Reading an antibody interface on a small heat shock protein domain

How do you hold a protein surface that is greasy and charged at once? The target is an Hsp20/alpha crystallin family protein from Chloroflexota, and the site is built largely from its strands. Target residues V14, I15, L22, L24, L93 and A95 offer hydrophobic surface, while D13, E16, D19 and E26 bring negative charge, and K20 and R100 bring positive charge. A binder has to cover the first group without leaving the others badly matched.

The binder is an antibody Fv. H: marks its heavy chain and L: its light chain; residues without a prefix belong to the target, and numbering runs sequentially along each chain. Every structure and every outcome here is computed, not measured at the bench.

Target sequence: MIRSTRTHRPPTDVIELADKILVLVEIAGMQTEDLNISLHEKRLTISGRRKKPEHHQAAYHQLEIGFGDFKVELDLPWTIEKDDVTATYEAGLLAVELPRKTSRTIPIVDVSGDA
Starting design, heavy then light variable domain: VH: EVQLVESGGGLVQPGGSLRLSCAASGFTRRVQDYHWVRQAPGKGLEWVAYILTFGNYIYYADSVKGRFTISADTSKNTAYLQMNSLRAEDTAVYYCARSNLGQIGAALSLAYWGQGTLVTVSS VL: DIQMTQSPSSLSASVGDRVTITCRASQSIDNYLAWYQQKPGKAPKLLIYSADKLESGVPSRFSGSRSGTDFTLTISSLQPEDFATYYCQQVGKNYLWTFGQGTKVEIK

This starting design is the current lead. Take the first candidate, which carries H:R29E and H:R30Q in CDR-H1 with H:L101R and H:L108F in CDR-H3. Would you expect this set to help the binder engage the target?
Result: No, it is predicted to hinder engagement, by a large margin, and the current lead stays. In the lead, H:R29 forms a salt bridge with D13 and H:R30 packs against E26, while H:L101 covers I15 and H:L108 lies on E16. The model gives no trustworthy placement for the variant. Putting a negative charge at H:29, opposite D13, probably hurts, but four changes arrive together and none can be blamed alone.

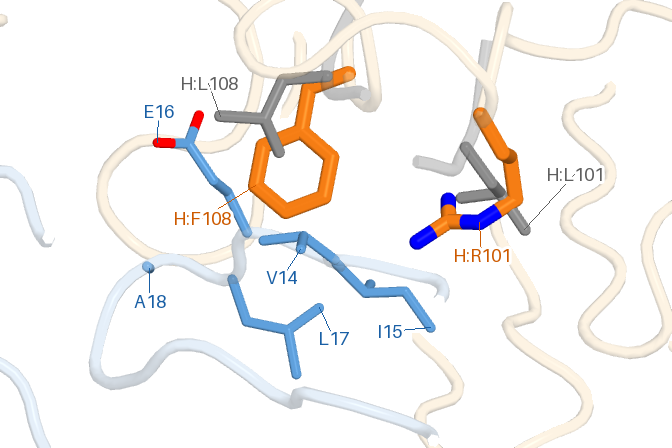
H:L108F and H:L101R laid onto the earlier design's pose, near V14, I15 and E16, with the old side chains gray, the new ones orange and the target's residues blue. Here and below, any dashes link polar atoms that lie close in one sampled model; the text goes by what most predictions agree on, which may be fewer bonds.

Now the light chain. Would L:Y95F, in CDR-L3, tighten or loosen the grip on the target?
Result: Neither, by prediction; the two rank about the same, and the current lead stays. L:Y95 packs on A18 and hydrogen-bonds to D19. L:F95 loses that hydrogen bond but rests on both A18 and D19. The retained aromatic ring probably does most of the work here.

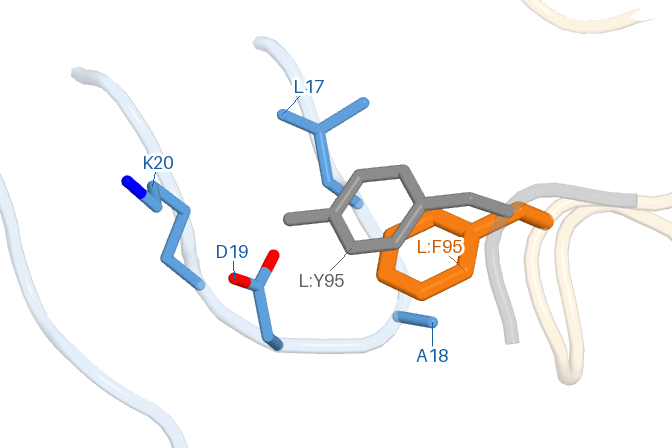
L:Y95F beside A18 and D19.

Is there any binding benefit from H:F54Y, in CDR-H2?
Result: Yes, a predicted benefit, and a plain one; this candidate becomes the current lead. Before and after, the ring packs on L22, L24, L93 and A95. The listed contacts are identical, so they don't explain the gain. The hydroxyl that tyrosine adds is the only chemical difference, and it may suit a patch with polar surroundings.

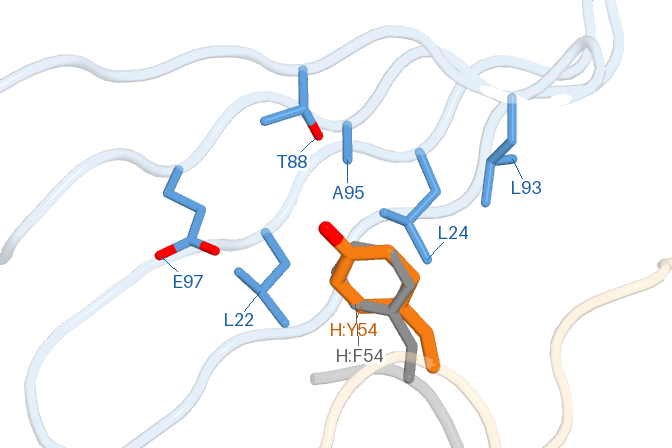
H:F54Y over L22, L24, L93 and A95.

Before I put H:L52I, another CDR-H2 substitution, on the order sheet, tell me: does it hurt binding to the target?
Result: Yes, predicted binding suffers, and the H:Y54 design remains the lead. Leucine and isoleucine both pack on I15. Elsewhere, H:I104 gains a contact with I21 and L:Y95 loses its packing on D19. Those shifts are small and don't clearly account for the drop; the different branching of isoleucine may simply fit less well.

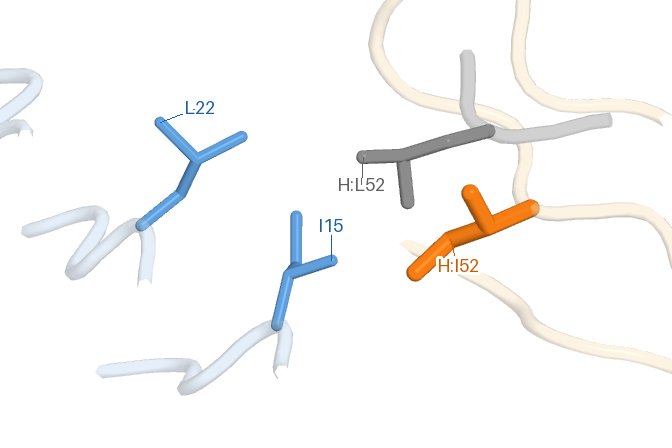
H:L52I beside I15, with L22 nearby.

L:Y95F returns, this time on the lead that carries H:Y54. Rank it against that lead: which binds the target more strongly?
Result: Neither; they look equivalent in the prediction, and the current lead stays. L:Y95 packs on A18 and D19 and hydrogen-bonds to D19; L:F95 keeps the packing and gives up the bond. The same answer on two backgrounds suggests that this hydrogen bond adds little.

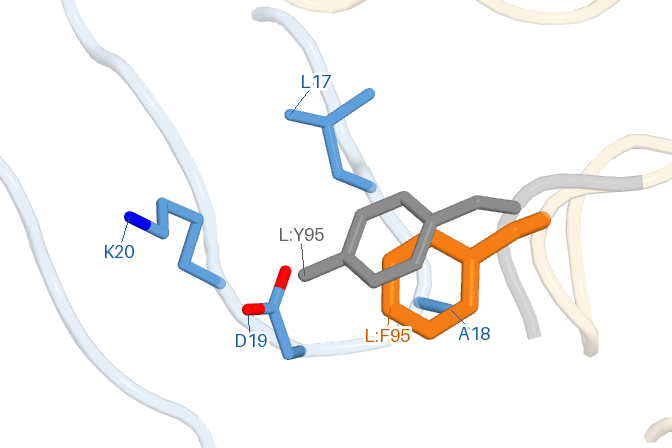
L:Y95F beside A18 and D19, in the design carrying H:Y54.

Does H:G105T, in CDR-H3, undermine what the current lead already does well against the target?
Result: No, it is predicted to keep pace, without improving on the lead, which stays. H:G105 only brushes E16, and H:T105 makes no steady contact. L:Y32 also loses its hydrogen bond to R100 and its packing there. Since the ranking hardly moves, these contacts probably carry little weight.

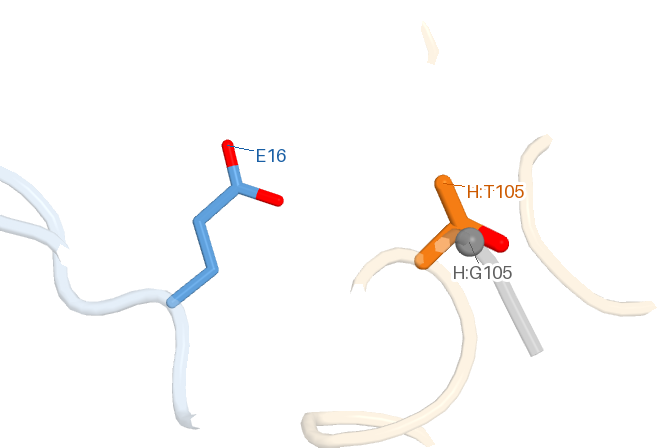
H:G105T near E16.

The next candidate combines H:R29H and H:R30F in CDR-H1 with H:Y54M and H:Y57D in CDR-H2. Would you expect it to help the binder engage the target?
Result: No, it is expected to hinder engagement, and severely; the current lead stays. The lead's H:R29 bridges to D13, and H:R30 hydrogen-bonds to the backbones of A91 and G92. H:Y54 covers the patch of L22, L24, L93 and A95, while H:Y57 packs on L17, K20 and L22 and hydrogen-bonds to K20. No reliable contacts can be read for the variant. Losing both aromatic rings may matter, though the group can't be split.

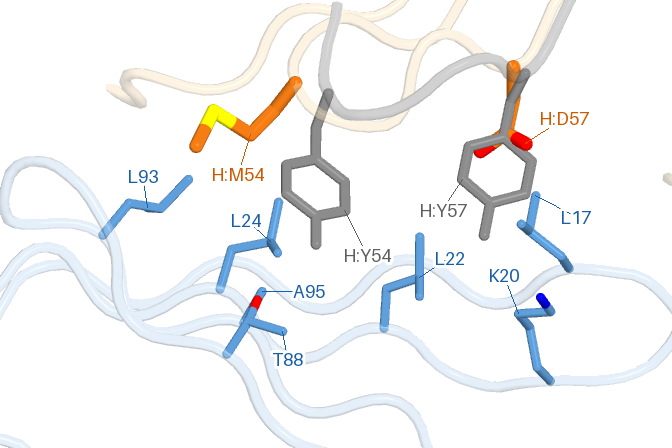
H:Y54M and H:Y57D laid onto the earlier design's pose, near L17, K20, L22, L24, L93 and A95.

Would H:R30F on its own, in CDR-H1, tighten or loosen the grip on the target?
Result: Loosen it, the prediction says, and the current lead stays. H:R30 packs on E26 and its side chain hydrogen-bonds to the backbones of A91 and G92; its own backbone also bonds to E26. H:F30 packs on E26 and L93, but none of those hydrogen bonds remains. An uncharged ring is probably a poorer partner for acidic E26. Some contacts of H:R29 and H:L101 disappear too.

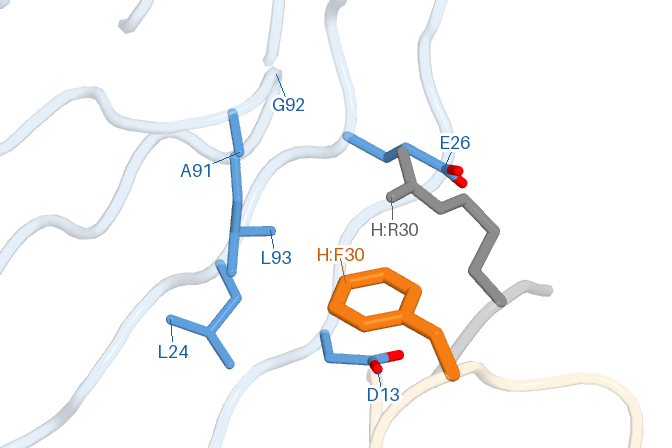
H:R30F near E26, A91, G92 and L93.

Any binding benefit from H:R29K in CDR-H1, H:Y54I in CDR-H2, and H:G102A with H:L108I in CDR-H3, taken together?
Result: None. The set is a predicted liability, and a large one, so the current lead stays. H:R29 bridges to D13, H:Y54 covers the hydrophobic patch, H:L108 packs on E16, and H:G102 makes only slight contact with T12 and D13. The variant has no dependable pose. Lysine keeps the positive charge, so charge loss is not the explanation; isoleucine's lack of a ring at H:54 may contribute.

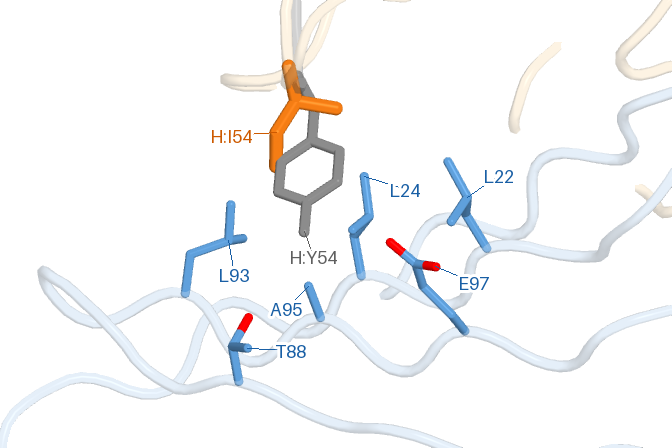
H:Y54I over L22, L24, L93 and A95.

Before I put the next candidate on the order sheet, with H:Y54G in CDR-H2, H:G102P in CDR-H3, L:D30E in CDR-L1 and L:G92E in CDR-L3, tell me: does it hurt binding to the target?
Result: Yes, predicted binding suffers heavily, and the current lead stays. H:Y54 is the one residue of the four with substantial contacts, on L22, L24, L93 and A95; the others make only slight ones. Again the variant's pose can't be trusted. Glycine has no side chain to cover that patch, a plausible cause, though not an isolated one.

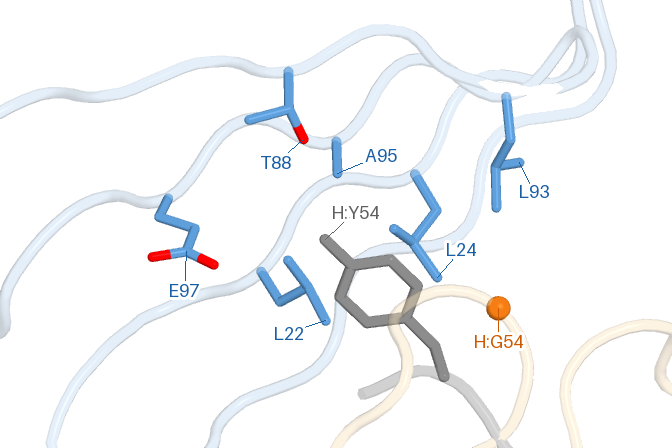
H:Y54G at the patch of L22, L24, L93 and A95.

Rank H:A107S, in CDR-H3, against the current lead: which binds the target more strongly?
Result: The variant appears stronger in the prediction, and it becomes the current lead. H:A107 has only slight contact with V14, I15 and E16. H:S107 packs on I15, and its side chain hydrogen-bonds to the backbones of V14 and E16. A small polar group probably suits this exposed strand backbone better than a methyl.

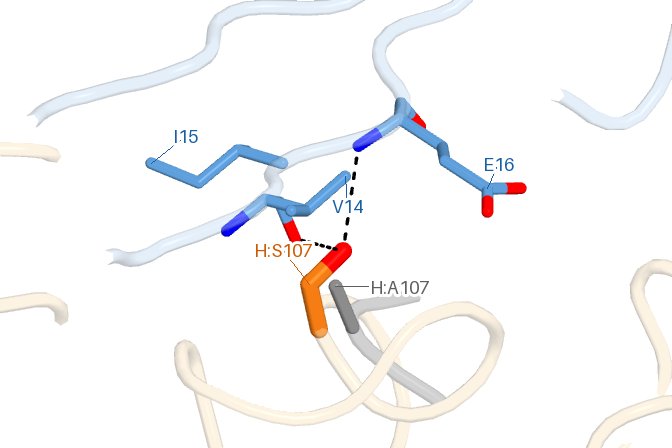
H:A107S beside V14, I15 and E16.

Here is a candidate with H:L101T, H:I104L and H:L110M in CDR-H3 and L:Y32Q in CDR-L1. Does it undermine what the current lead already does well against the target?
Result: No, it is predicted to build on it, and it becomes the current lead. H:T101 keeps the packing on D13 and I15 and the backbone pairing with V14, and adds a hydrogen bond to D13. H:L104 stays on V14 but trades L74 for E16. H:110 touches nothing steadily in either form, and L:Q32 gives up hydrogen bonds to E16 and R100. Threonine's polarity beside D13 may help, but the gain belongs to the group.

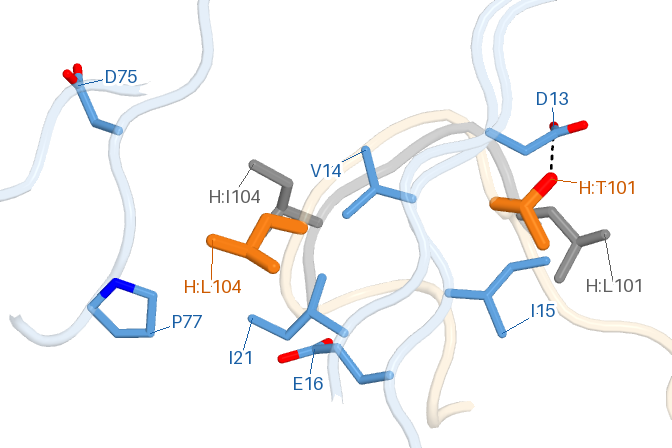
H:L101T and H:I104L near D13, V14, I15 and E16.

Would you expect L:N31D, in CDR-L1, to help the binder engage the target?
Result: No, predicted engagement seems unaffected, and the current lead stays. Neither asparagine nor aspartate makes a steady target contact, so the added negative charge probably has little to act on.

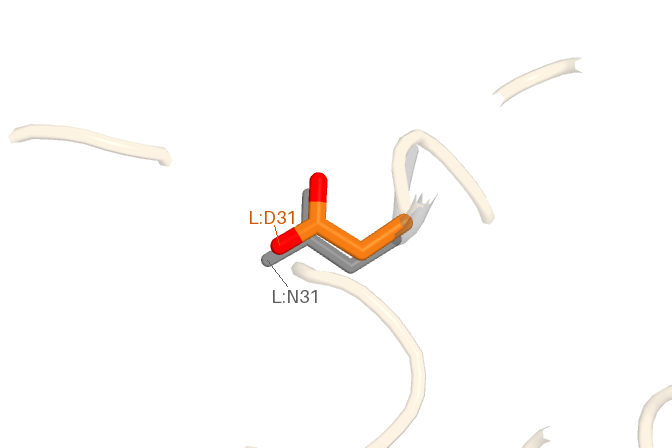
L:N31D, with no target residue close enough to be drawn.

Would H:R29K in CDR-H1, H:L52I in CDR-H2, and H:T101K with H:G105S in CDR-H3 tighten or loosen the grip on the target?
Result: Loosen it, by a wide predicted margin; the current lead stays. The lead has H:R29 bridging to D13, H:L52 on I15, H:T101 bonded to D13, and the backbone of H:G105 bonded to E16. The variant yields no reliable pose. H:L52I also ranks worse alone on an earlier lead, so it may contribute, but the contacts don't explain so large a fall.

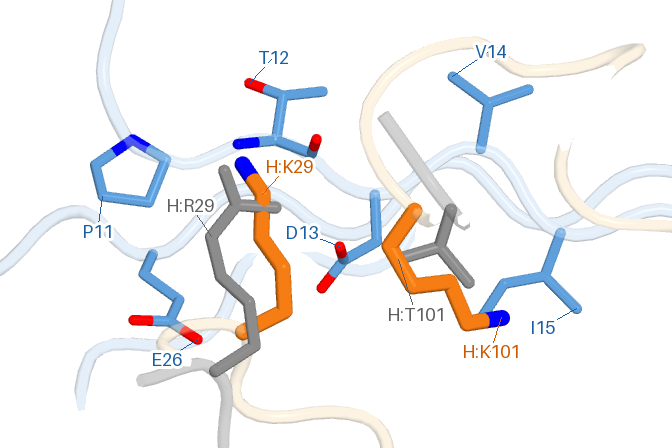
H:T101K and H:R29K laid onto the earlier design's pose, near T12, D13, V14 and I15.

Any binding benefit from H:T101G, in CDR-H3?
Result: None. It's a predicted liability, and the current lead stays. H:G101 keeps the backbone pairing with V14 but loses the hydrogen bond to D13 and the packing on D13 and I15. Backbone pairing alone is probably not enough here; the side chain seems to matter.

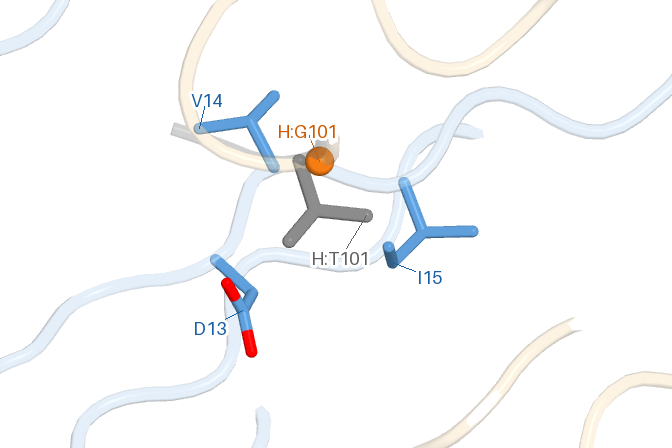
H:T101G near D13, V14 and I15.

So the best design overall is the one carrying H:F54Y, H:A107S, H:L101T, H:I104L, H:L110M and L:Y32Q. It ranks far better than the starting design, with a predicted interface of moderate confidence.

Final design, heavy then light variable domain: VH: EVQLVESGGGLVQPGGSLRLSCAASGFTRRVQDYHWVRQAPGKGLEWVAYILTYGNYIYYADSVKGRFTISADTSKNTAYLQMNSLRAEDTAVYYCARSNTGQLGASLSMAYWGQGTLVTVSS VL: DIQMTQSPSSLSASVGDRVTITCRASQSIDNQLAWYQQKPGKAPKLLIYSADKLESGVPSRFSGSRSGTDFTLTISSLQPEDFATYYCQQVGKNYLWTFGQGTKVEIK

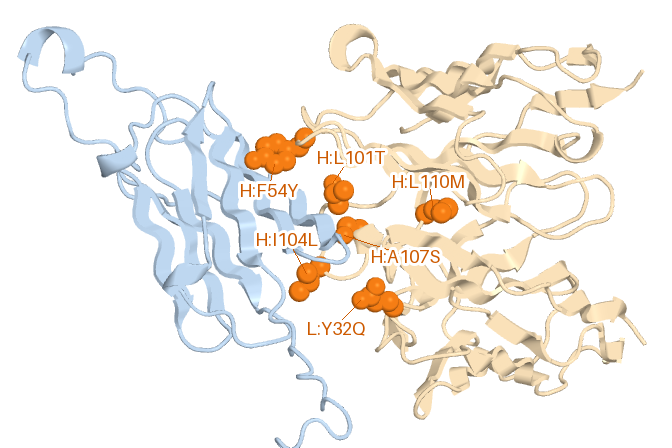
The whole final complex, with the target pale blue, the binder pale orange and the side chains that differ from the start as orange spheres.

What, then, does this target want from a binder? The predictions favor an aromatic side chain at H:54 over L22, L24, L93 and A95, with tyrosine ahead of phenylalanine; methionine, isoleucine and glycine appear there only within groups that rank far worse. They favor arginine over phenylalanine at H:30, by E26. Arginine at H:29, by D13, looks worth keeping, but no candidate tests it alone. At H:52, against I15, leucine is preferred to isoleucine.

In CDR-H3, a small polar side chain serves well at H:107, where serine outranks alanine along the V14 to E16 strand. At H:101, threonine outranks glycine, but its advantage over leucine is seen only within a group. Leucine at H:104 carries the same doubt. On the light chain, L:95 needs a ring to rest on A18 and D19, and either tyrosine or phenylalanine will do.

What is best avoided? Stripping the side chain from H:101, trading H:R30 for a greasy ring, and changing several contact residues at once without testing them singly. L:N31D and H:G105T, by contrast, bring no predicted gain or loss.